A nanobody against the UPF0346 protein STER_0477

The starting design is a nanobody that sits on STER_0477, a UPF0346 protein from Streptococcus thermophilus, using its CDR2 and CDR3 loops. All structures and binding effects described here are computed, and none has been tested experimentally.

Target sequence: MRKSFYTWLMAQRNPKSNEPVAILADLAFEDSTFPKHTDDFEEVSRYLEDHASFSFNLGQFDQIWEDYLAH

Starting nanobody sequence: QVQLVESGGGSVQAGGSLRLSCAASGSISSIKMMGWFRQAPGKEREGVAALIVNSDFTYYADSVKGRFTVSLDNAKNTVYLQMNSLKPEDTALYYCAAGLRLSFRLGEVEAYNYWGQGTQVTVSA

Co-folded model of the target and the binder:
Amino acid sequence: MRKSFYTWLMAQRNPKSNEPVAILADLAFEDSTFPKHTDDFEEVSRYLEDHASFSFNLGQFDQIWEDYLAH
Amino acid sequence: QVQLVESGGGSVQAGGSLRLSCAASGSISSIKMMGWFRQAPGKEREGVAALIVNSDFTYYADSVKGRFTVSLDNAKNTVYLQMNSLKPEDTALYYCAAGLRLSFRLGEVEAYNYWGQGTQVTVSA
């Protein structure tokens, strides 16, 4: 079984990094309602569209998701 | 501790522009977010714009998208709010805020640890 996106993302946390994946990891860590048990792109994407107020760079999220799928 | 001092408020006719500044001093290395809130008489304080320090992540309220731009000058530790095409509805007391943790949401007041005293913006018809 594939790890959940959240589980993989938490391993990407680095408070000293300015990389988009590290920033997203810290955002998700601080959010108690972030989906923690899914490996579904659409579910995570919908959550971000519904709950994040920041301008979402689709290319950056797509790259983060592809990195998740490769590992 | 962090001190935030806003400036640049004033009165302007509708369609005009103003640029607000917020100078941060003190223990500023731990700041992760900076943002602007506003409050009109009889209304709740609302998030206007914000950014995550050292990143491209920016936040704008729908009512200001395309008219306002938030930016940070790291050398001066100063966040700016460029306000163009101002409307009477933008009249409010504008507050600068700084947070020590990240938030997905623009208007989450609890995410911000330090606040300025506010600068008044008045837009006449």

Residues are numbered sequentially along each chain, without an antibody numbering scheme, and all mutations are in the nanobody. In CDR3, Phe104 lies among the target's Leu24, Leu27, Ala28, Asp31, Phe34, Leu48, Ala52 and Phe54, a largely nonpolar pocket formed by helices and loops. Nearby, Leu102 rests on target Asp26 and Leu27, and Arg101 on target Glu30. In CDR2, Ile52 meets target Leu27, Phe57 covers target Ile23, Leu27 and Phe54, and Tyr59 leans on target Ser53 and Phe54. The backbones of Thr58, Phe104 and Leu106 hydrogen-bond to the target loop carrying Ser53 and Ser55. This design is the initial running best.

With Asn54Asp in CDR2 and Ser103Ile in CDR3, predicted affinity is lower than at the start. Asn54 only grazes target Asn18, and Ser103 only grazes target Leu27. The mutations add a negative charge and a branched hydrocarbon at these marginal sites, but the variant cannot be placed reliably on the target, so contacts offer no explanation.

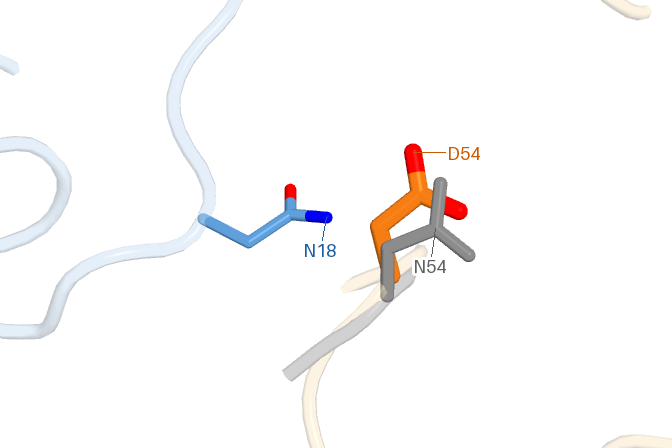
Asn54Asp beside target Asn18, with the variant laid onto the earlier design's pose, the old side chain gray, the new one orange and the target blue. Throughout, dashed lines are the polar contacts of just the one model drawn; the text goes by what most predictions agree on, which may be fewer bonds.

The design carrying Phe57Trp and Thr58Leu, both in CDR2, scores above the starting design in predicted affinity. Trp57 keeps the partners of the phenylalanine and also reaches target Pro20 and Phe56, while Leu58 preserves the backbone hydrogen bond to target Ser55. Elsewhere, the nanobody's Lys32 gains a salt bridge to target Asp26, and Ile52 leaves target Leu27. The broader indole ring plausibly covers more nonpolar surface, although its effect cannot be separated from that of Leu58. Both mutations enter the running best.

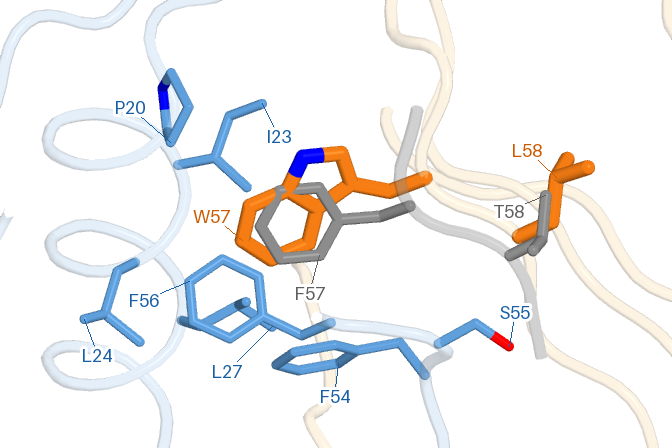
Phe57Trp and Thr58Leu with target Pro20, Ile23, Leu27, Phe54, Ser55 and Phe56.

Gly107His, in CDR3, increases predicted affinity. Glycine makes no lasting contact here, whereas histidine hydrogen-bonds to target Ser53. Ile52 now touches target Leu27 and Phe54, and Asn54 settles against target Asn18, while the Lys32 salt bridge and the contact of Tyr59 with target Phe54 disappear. This single mutation probably helps by giving the target's serine a polar partner, and it is carried forward.

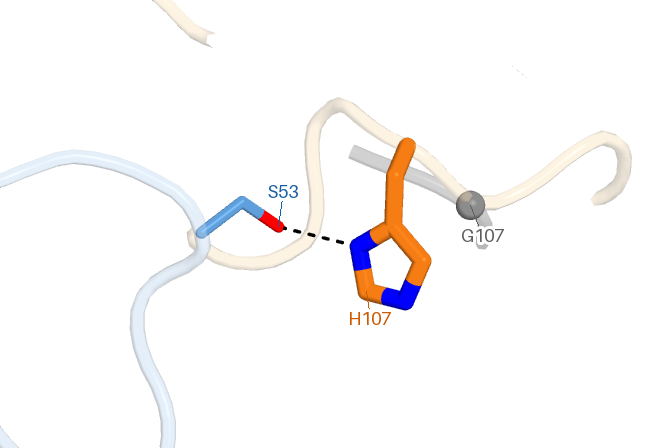
Gly107His beside target Ser53.

When Asn54His in CDR2 is combined with Leu106Ile in CDR3, predicted affinity is higher than for the running best. His54 lies against target Asn18 just as asparagine does. Like leucine, Ile106 touches target Phe54 and hydrogen-bonds through its backbone to target Ser53. A subtle change of fit is possible, but the unchanged partners do not explain the gain. Both mutations are kept.

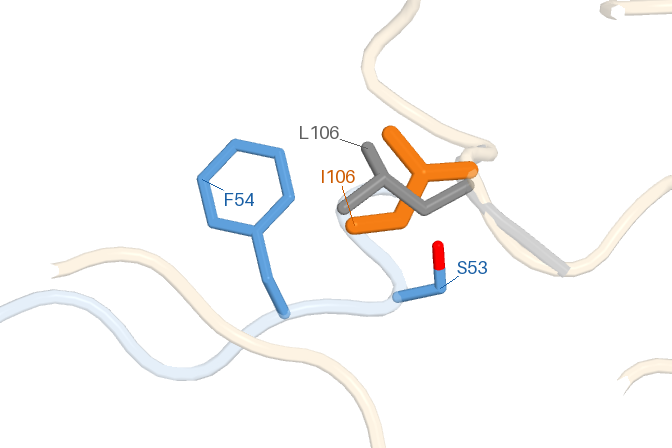
Leu106Ile with target Ser53 and Phe54.

Asp56Phe, in CDR2, decreases predicted affinity sharply. The aspartate lies just within reach of target Gln60, while the phenylalanine finds no stable partner, and the nanobody's Arg105 loses a hydrogen bond to the backbone of target His51. The design seems to give up a small polar group for a hydrophobic ring with nothing to bury itself against. Asp56 stays.

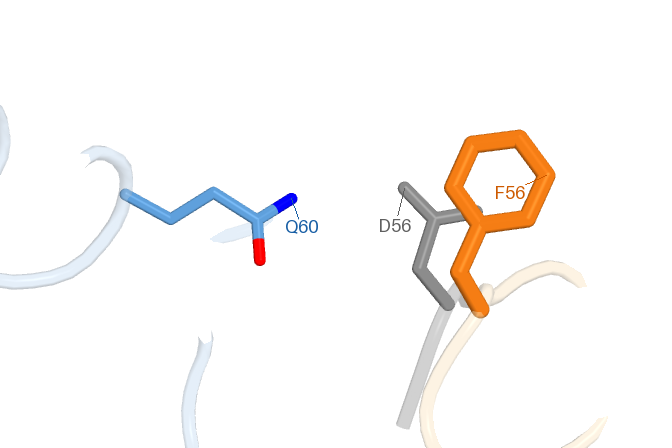
Asp56Phe near target Gln60.

With Tyr59His, also in CDR2, the modeled complex scores below the running best. Histidine retains the tyrosine's contact with target Ser53 and adds a hydrogen bond to that residue's backbone, but Arg105 again loses its bond to target His51. The new bond may not repay this loss and the smaller ring, since a polar group must shed water to pair at an interface. Tyr59 is retained.

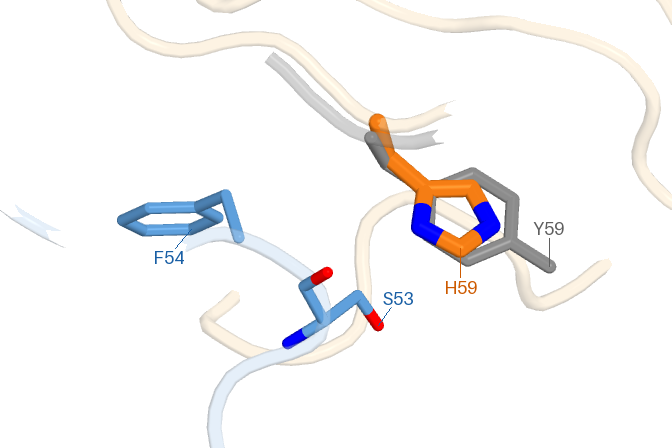
Tyr59His with target Ser53 and Phe54.

For Tyr59Lys in CDR2 together with Leu102Phe in CDR3, predicted affinity is much lower. In the running best, Tyr59 rests on target Ser53 and Leu102 on target Asp26 and Leu27. One site trades a ring for a flexible, charged chain, and the other gains a ring. No dependable binding geometry emerges, so the responsibility of each mutation is unknown, and neither is kept.

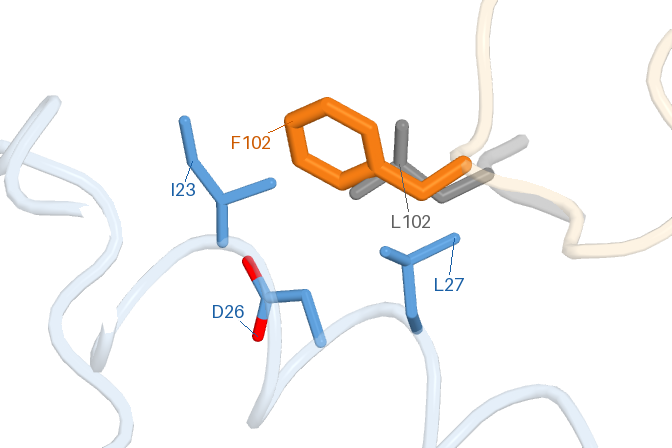
Leu102Phe near target Ile23, Asp26 and Leu27.

Pairing His54Arg in CDR2 with Arg101Leu in CDR3 gives a design whose predicted affinity is lower. Arg54 stays against target Asn18 and adds hydrogen bonds to the backbone of target Pro15 and Ser17, and Tyr59 regains target Phe54. Leu101 still touches target Glu30, but cannot complement its negative charge as arginine can. That loss may outweigh the added bonds, though the two mutations are not tested apart. The running best is unchanged.

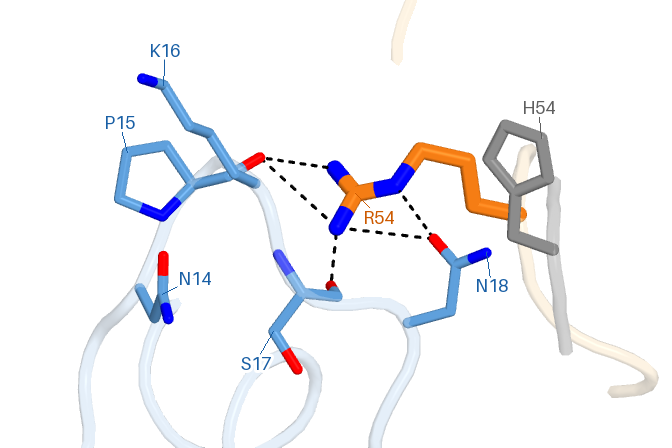
His54Arg along the target segment from Asn14 to Asn18.

Ser55Thr in CDR2 and Leu102Tyr in CDR3 together increase predicted affinity. Threonine, with its extra methyl group, rests on target Ile23, which serine only brushes. Tyr102 keeps the leucine's contacts with target Asp26 and Leu27 and also reaches Ile23, while Tyr59 returns to target Phe54. Fuller coverage of this helix face is a reasonable explanation for their joint effect, and both join the running best.

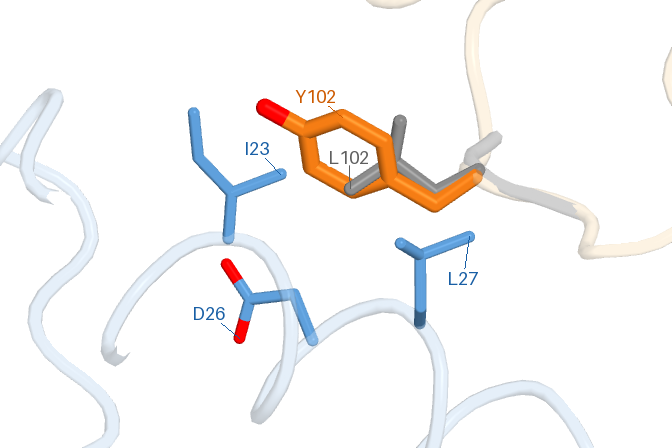
Leu102Tyr with target Ile23, Asp26 and Leu27.

Phe104Trp, in CDR3, scores below the running best in predicted affinity. Tryptophan keeps most of the pocket contacts and hydrogen-bonds to target Asp31, but no longer touches target Ala28. In CDR2, Asp56 engages target Gln60, while Trp57 loses a hydrogen bond to that glutamine, and both Ile52 and Trp57 lose target Leu27. These shifts suggest that the larger ring fits only by disturbing neighboring contacts. Phe104 stays.

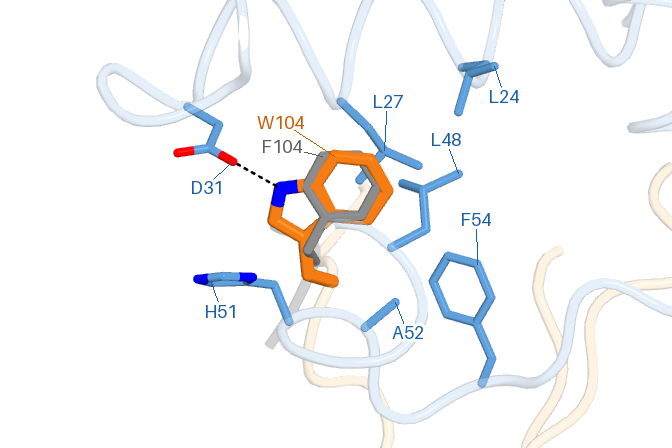
Phe104Trp among target Leu24, Leu27, Asp31, Leu48, His51, Ala52 and Phe54.

With Trp57Phe in CDR2 and Tyr102Leu in CDR3, both returns to starting residues, predicted affinity decreases steeply. Phe57 loses target Pro20 and Leu27 and cannot form the indole's hydrogen bond to target Gln60. Leu102 keeps the same partners as tyrosine. Leu58 also loses its backbone bond to target Ser55, Ile52 leaves target Leu27, and Tyr59 leaves target Phe54. The pattern suggests a general loosening of CDR2, though either mutation could contribute, and both are set aside.

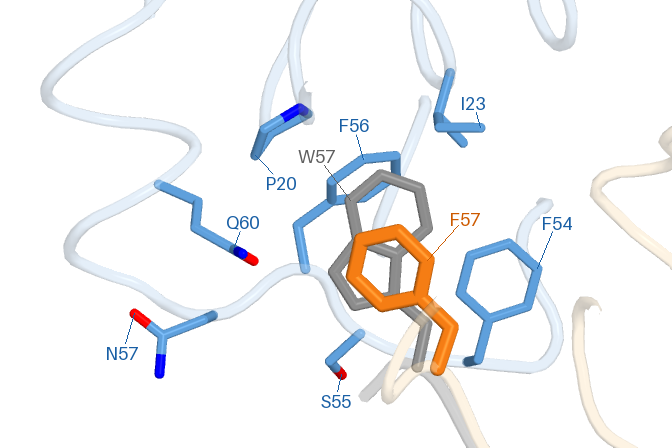
Trp57Phe with target Pro20, Ile23, Phe54, Phe56 and Gln60.

A design combining Trp57Phe with Ile106Leu in CDR3 scores far below the running best in the prediction. This time Phe57 shifts toward target Leu24 and gives up target Pro20, Ile23 and Gln60. Leu106 still touches target Phe54 but lacks the backbone bond to target Ser53, and Phe104 loses its bond to that serine's backbone. Tyr59 and Tyr102 lose contacts too. Thr55 reaches target Pro20 and Asp56 bonds to target Gln60, apparently without making up for the weakened attachment of both loops. Trp57 and Ile106 remain.

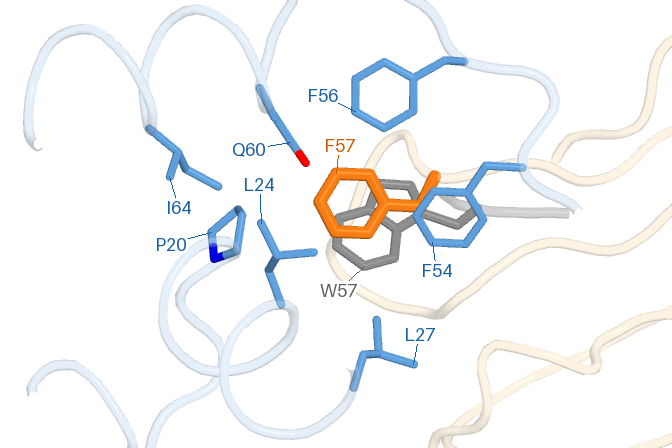
Trp57Phe with target Pro20, Leu24, Leu27, Phe54, Phe56 and Gln60.

For His54Met in CDR2 with Phe104Leu in CDR3, predicted affinity is lower. Methionine takes over the contact with target Asn18. Leu104 preserves the backbone bonds to target Ser53 and picks up target His51, but no longer reaches target Leu24, Ala28 or Phe34. An underfilled pocket is the likeliest reading, although Met54 may play a part. Neither mutation is adopted.

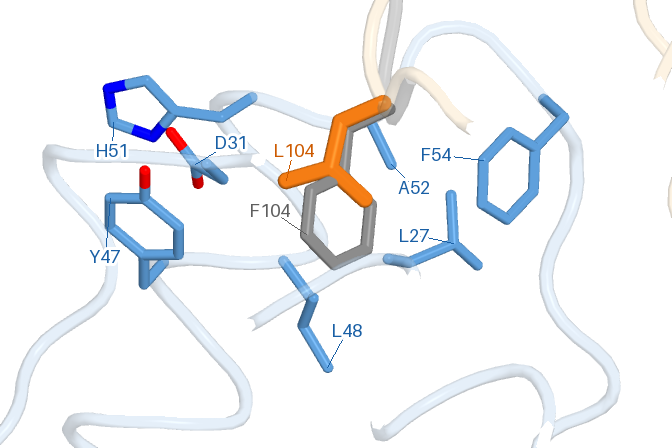
Phe104Leu among target Leu27, Asp31, Leu48, His51, Ala52 and Phe54.

Tyr102Lys and Ile106Leu, both in CDR3, bring a large decrease in predicted affinity. Lys102 keeps the tyrosine's partners and adds a salt bridge to target Asp26, while Leu106 matches the contacts of isoleucine. In CDR2, however, Leu58 loses its backbone bond to target Ser55, and Tyr59 loses target Phe54. The salt bridge does not rescue this pair, perhaps because lysine covers the nonpolar helix face less well than a ring. Both mutations are dropped.

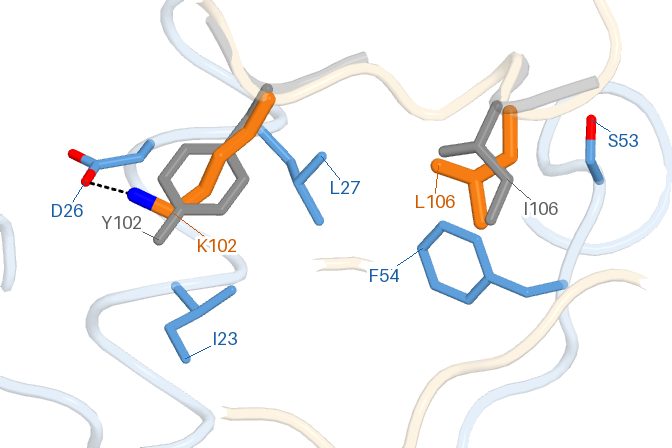
Tyr102Lys and Ile106Leu with target Ile23, Asp26, Leu27, Ser53 and Phe54.

When Phe104Leu is paired with the adjacent CDR3 mutation Arg105Gly, predicted affinity is lower than for the running best. Leu104 again touches target His51 and misses target Leu24, Ala28 and Phe34, now losing Leu48 as well. Arginine and glycine alike only skim target His51 and Ser53. The repeated loss of pocket contacts supports the idea that leucine is too small, though glycine could also loosen the loop. Neither is carried forward.

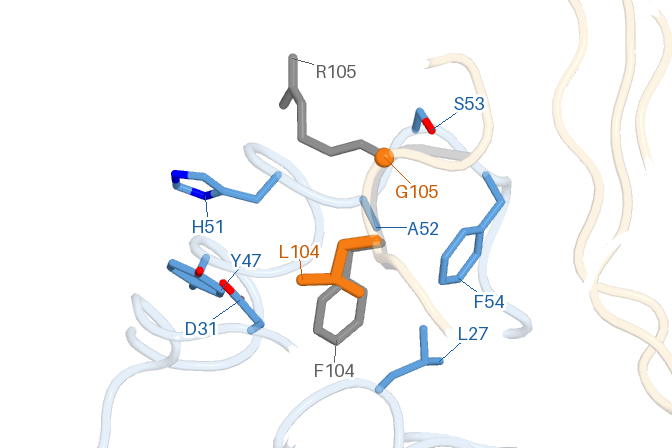
Phe104Leu and Arg105Gly with target Leu27, Asp31, His51, Ala52, Ser53 and Phe54.

With Trp57Val in CDR2 and His107Leu in CDR3, predicted affinity is far lower. These mutations remove the indole that spans the patch from target Pro20 to Gln60 and the imidazole beside target Ser53. Both replacements lack hydrogen-bonding side chains, and valine offers much less surface. The variant's placement is too uncertain to confirm either explanation, and the running best stands.

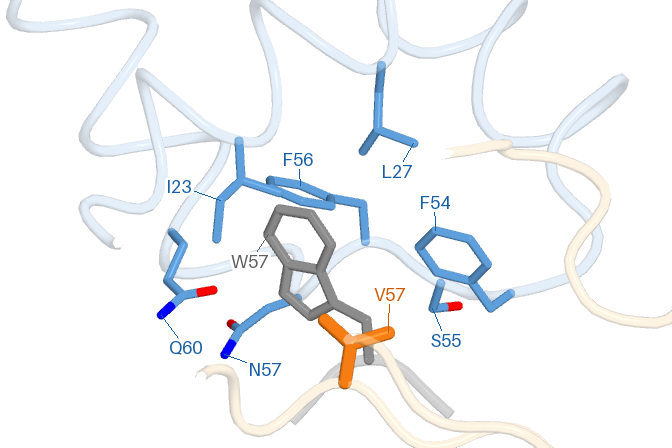
Trp57Val near target Ile23, Leu27, Phe54, Phe56 and Gln60.

The best design overall carries Asn54His, Ser55Thr, Phe57Trp, Thr58Leu, Leu102Tyr, Leu106Ile and Gly107His. Its predicted affinity is far higher than that of the starting design, and its interface is modeled with confidence.

Final nanobody sequence: QVQLVESGGGSVQAGGSLRLSCAASGSISSIKMMGWFRQAPGKEREGVAALIVHTDWLYYADSVKGRFTVSLDNAKNTVYLQMNSLKPEDTALYYCAAGLRYSFRIHEVEAYNYWGQGTQVTVSA

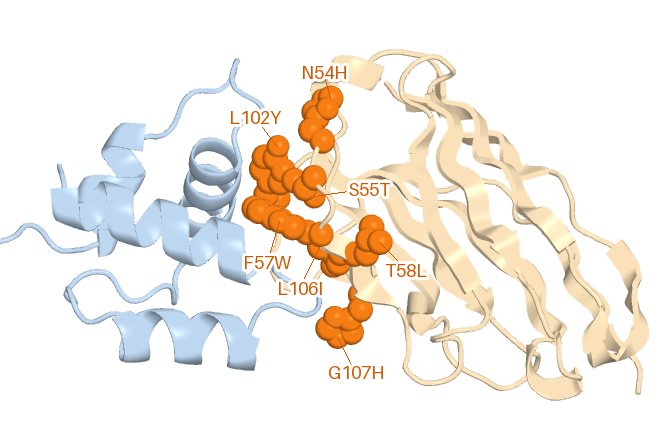
The final complex, with the target pale blue, the nanobody pale orange and the side chains that differ from the start as orange spheres.

The predictions favor a nanobody with two aromatic anchors around the target's Leu27 and Phe54. At position 104, phenylalanine appears to fit the pocket best, since designs with either tryptophan or leucine fare worse. At position 57, they favor tryptophan, which spreads over target Pro20, Ile23, Leu27, Phe54 and Phe56 and can hydrogen-bond to Gln60, though it is always tested alongside another mutation.

Around these anchors, the models favor Thr55 and Tyr102 together over target Ile23, and a positive Arg101 that forms a salt bridge with target Glu30. Along the target's Ser53 to Ser55 loop, they favor Tyr59, a hydrogen-bonding His107 and intact backbone bonds from positions 58, 104 and 106. His54, Leu58 and Ile106 belong to the preferred combination, but their separate contributions are unresolved. The predictions argue against shrinking either anchor, replacing Asp56 with a phenylalanine that has no partner, or adding a hydrogen bond or salt bridge at the expense of existing packing and backbone pairing.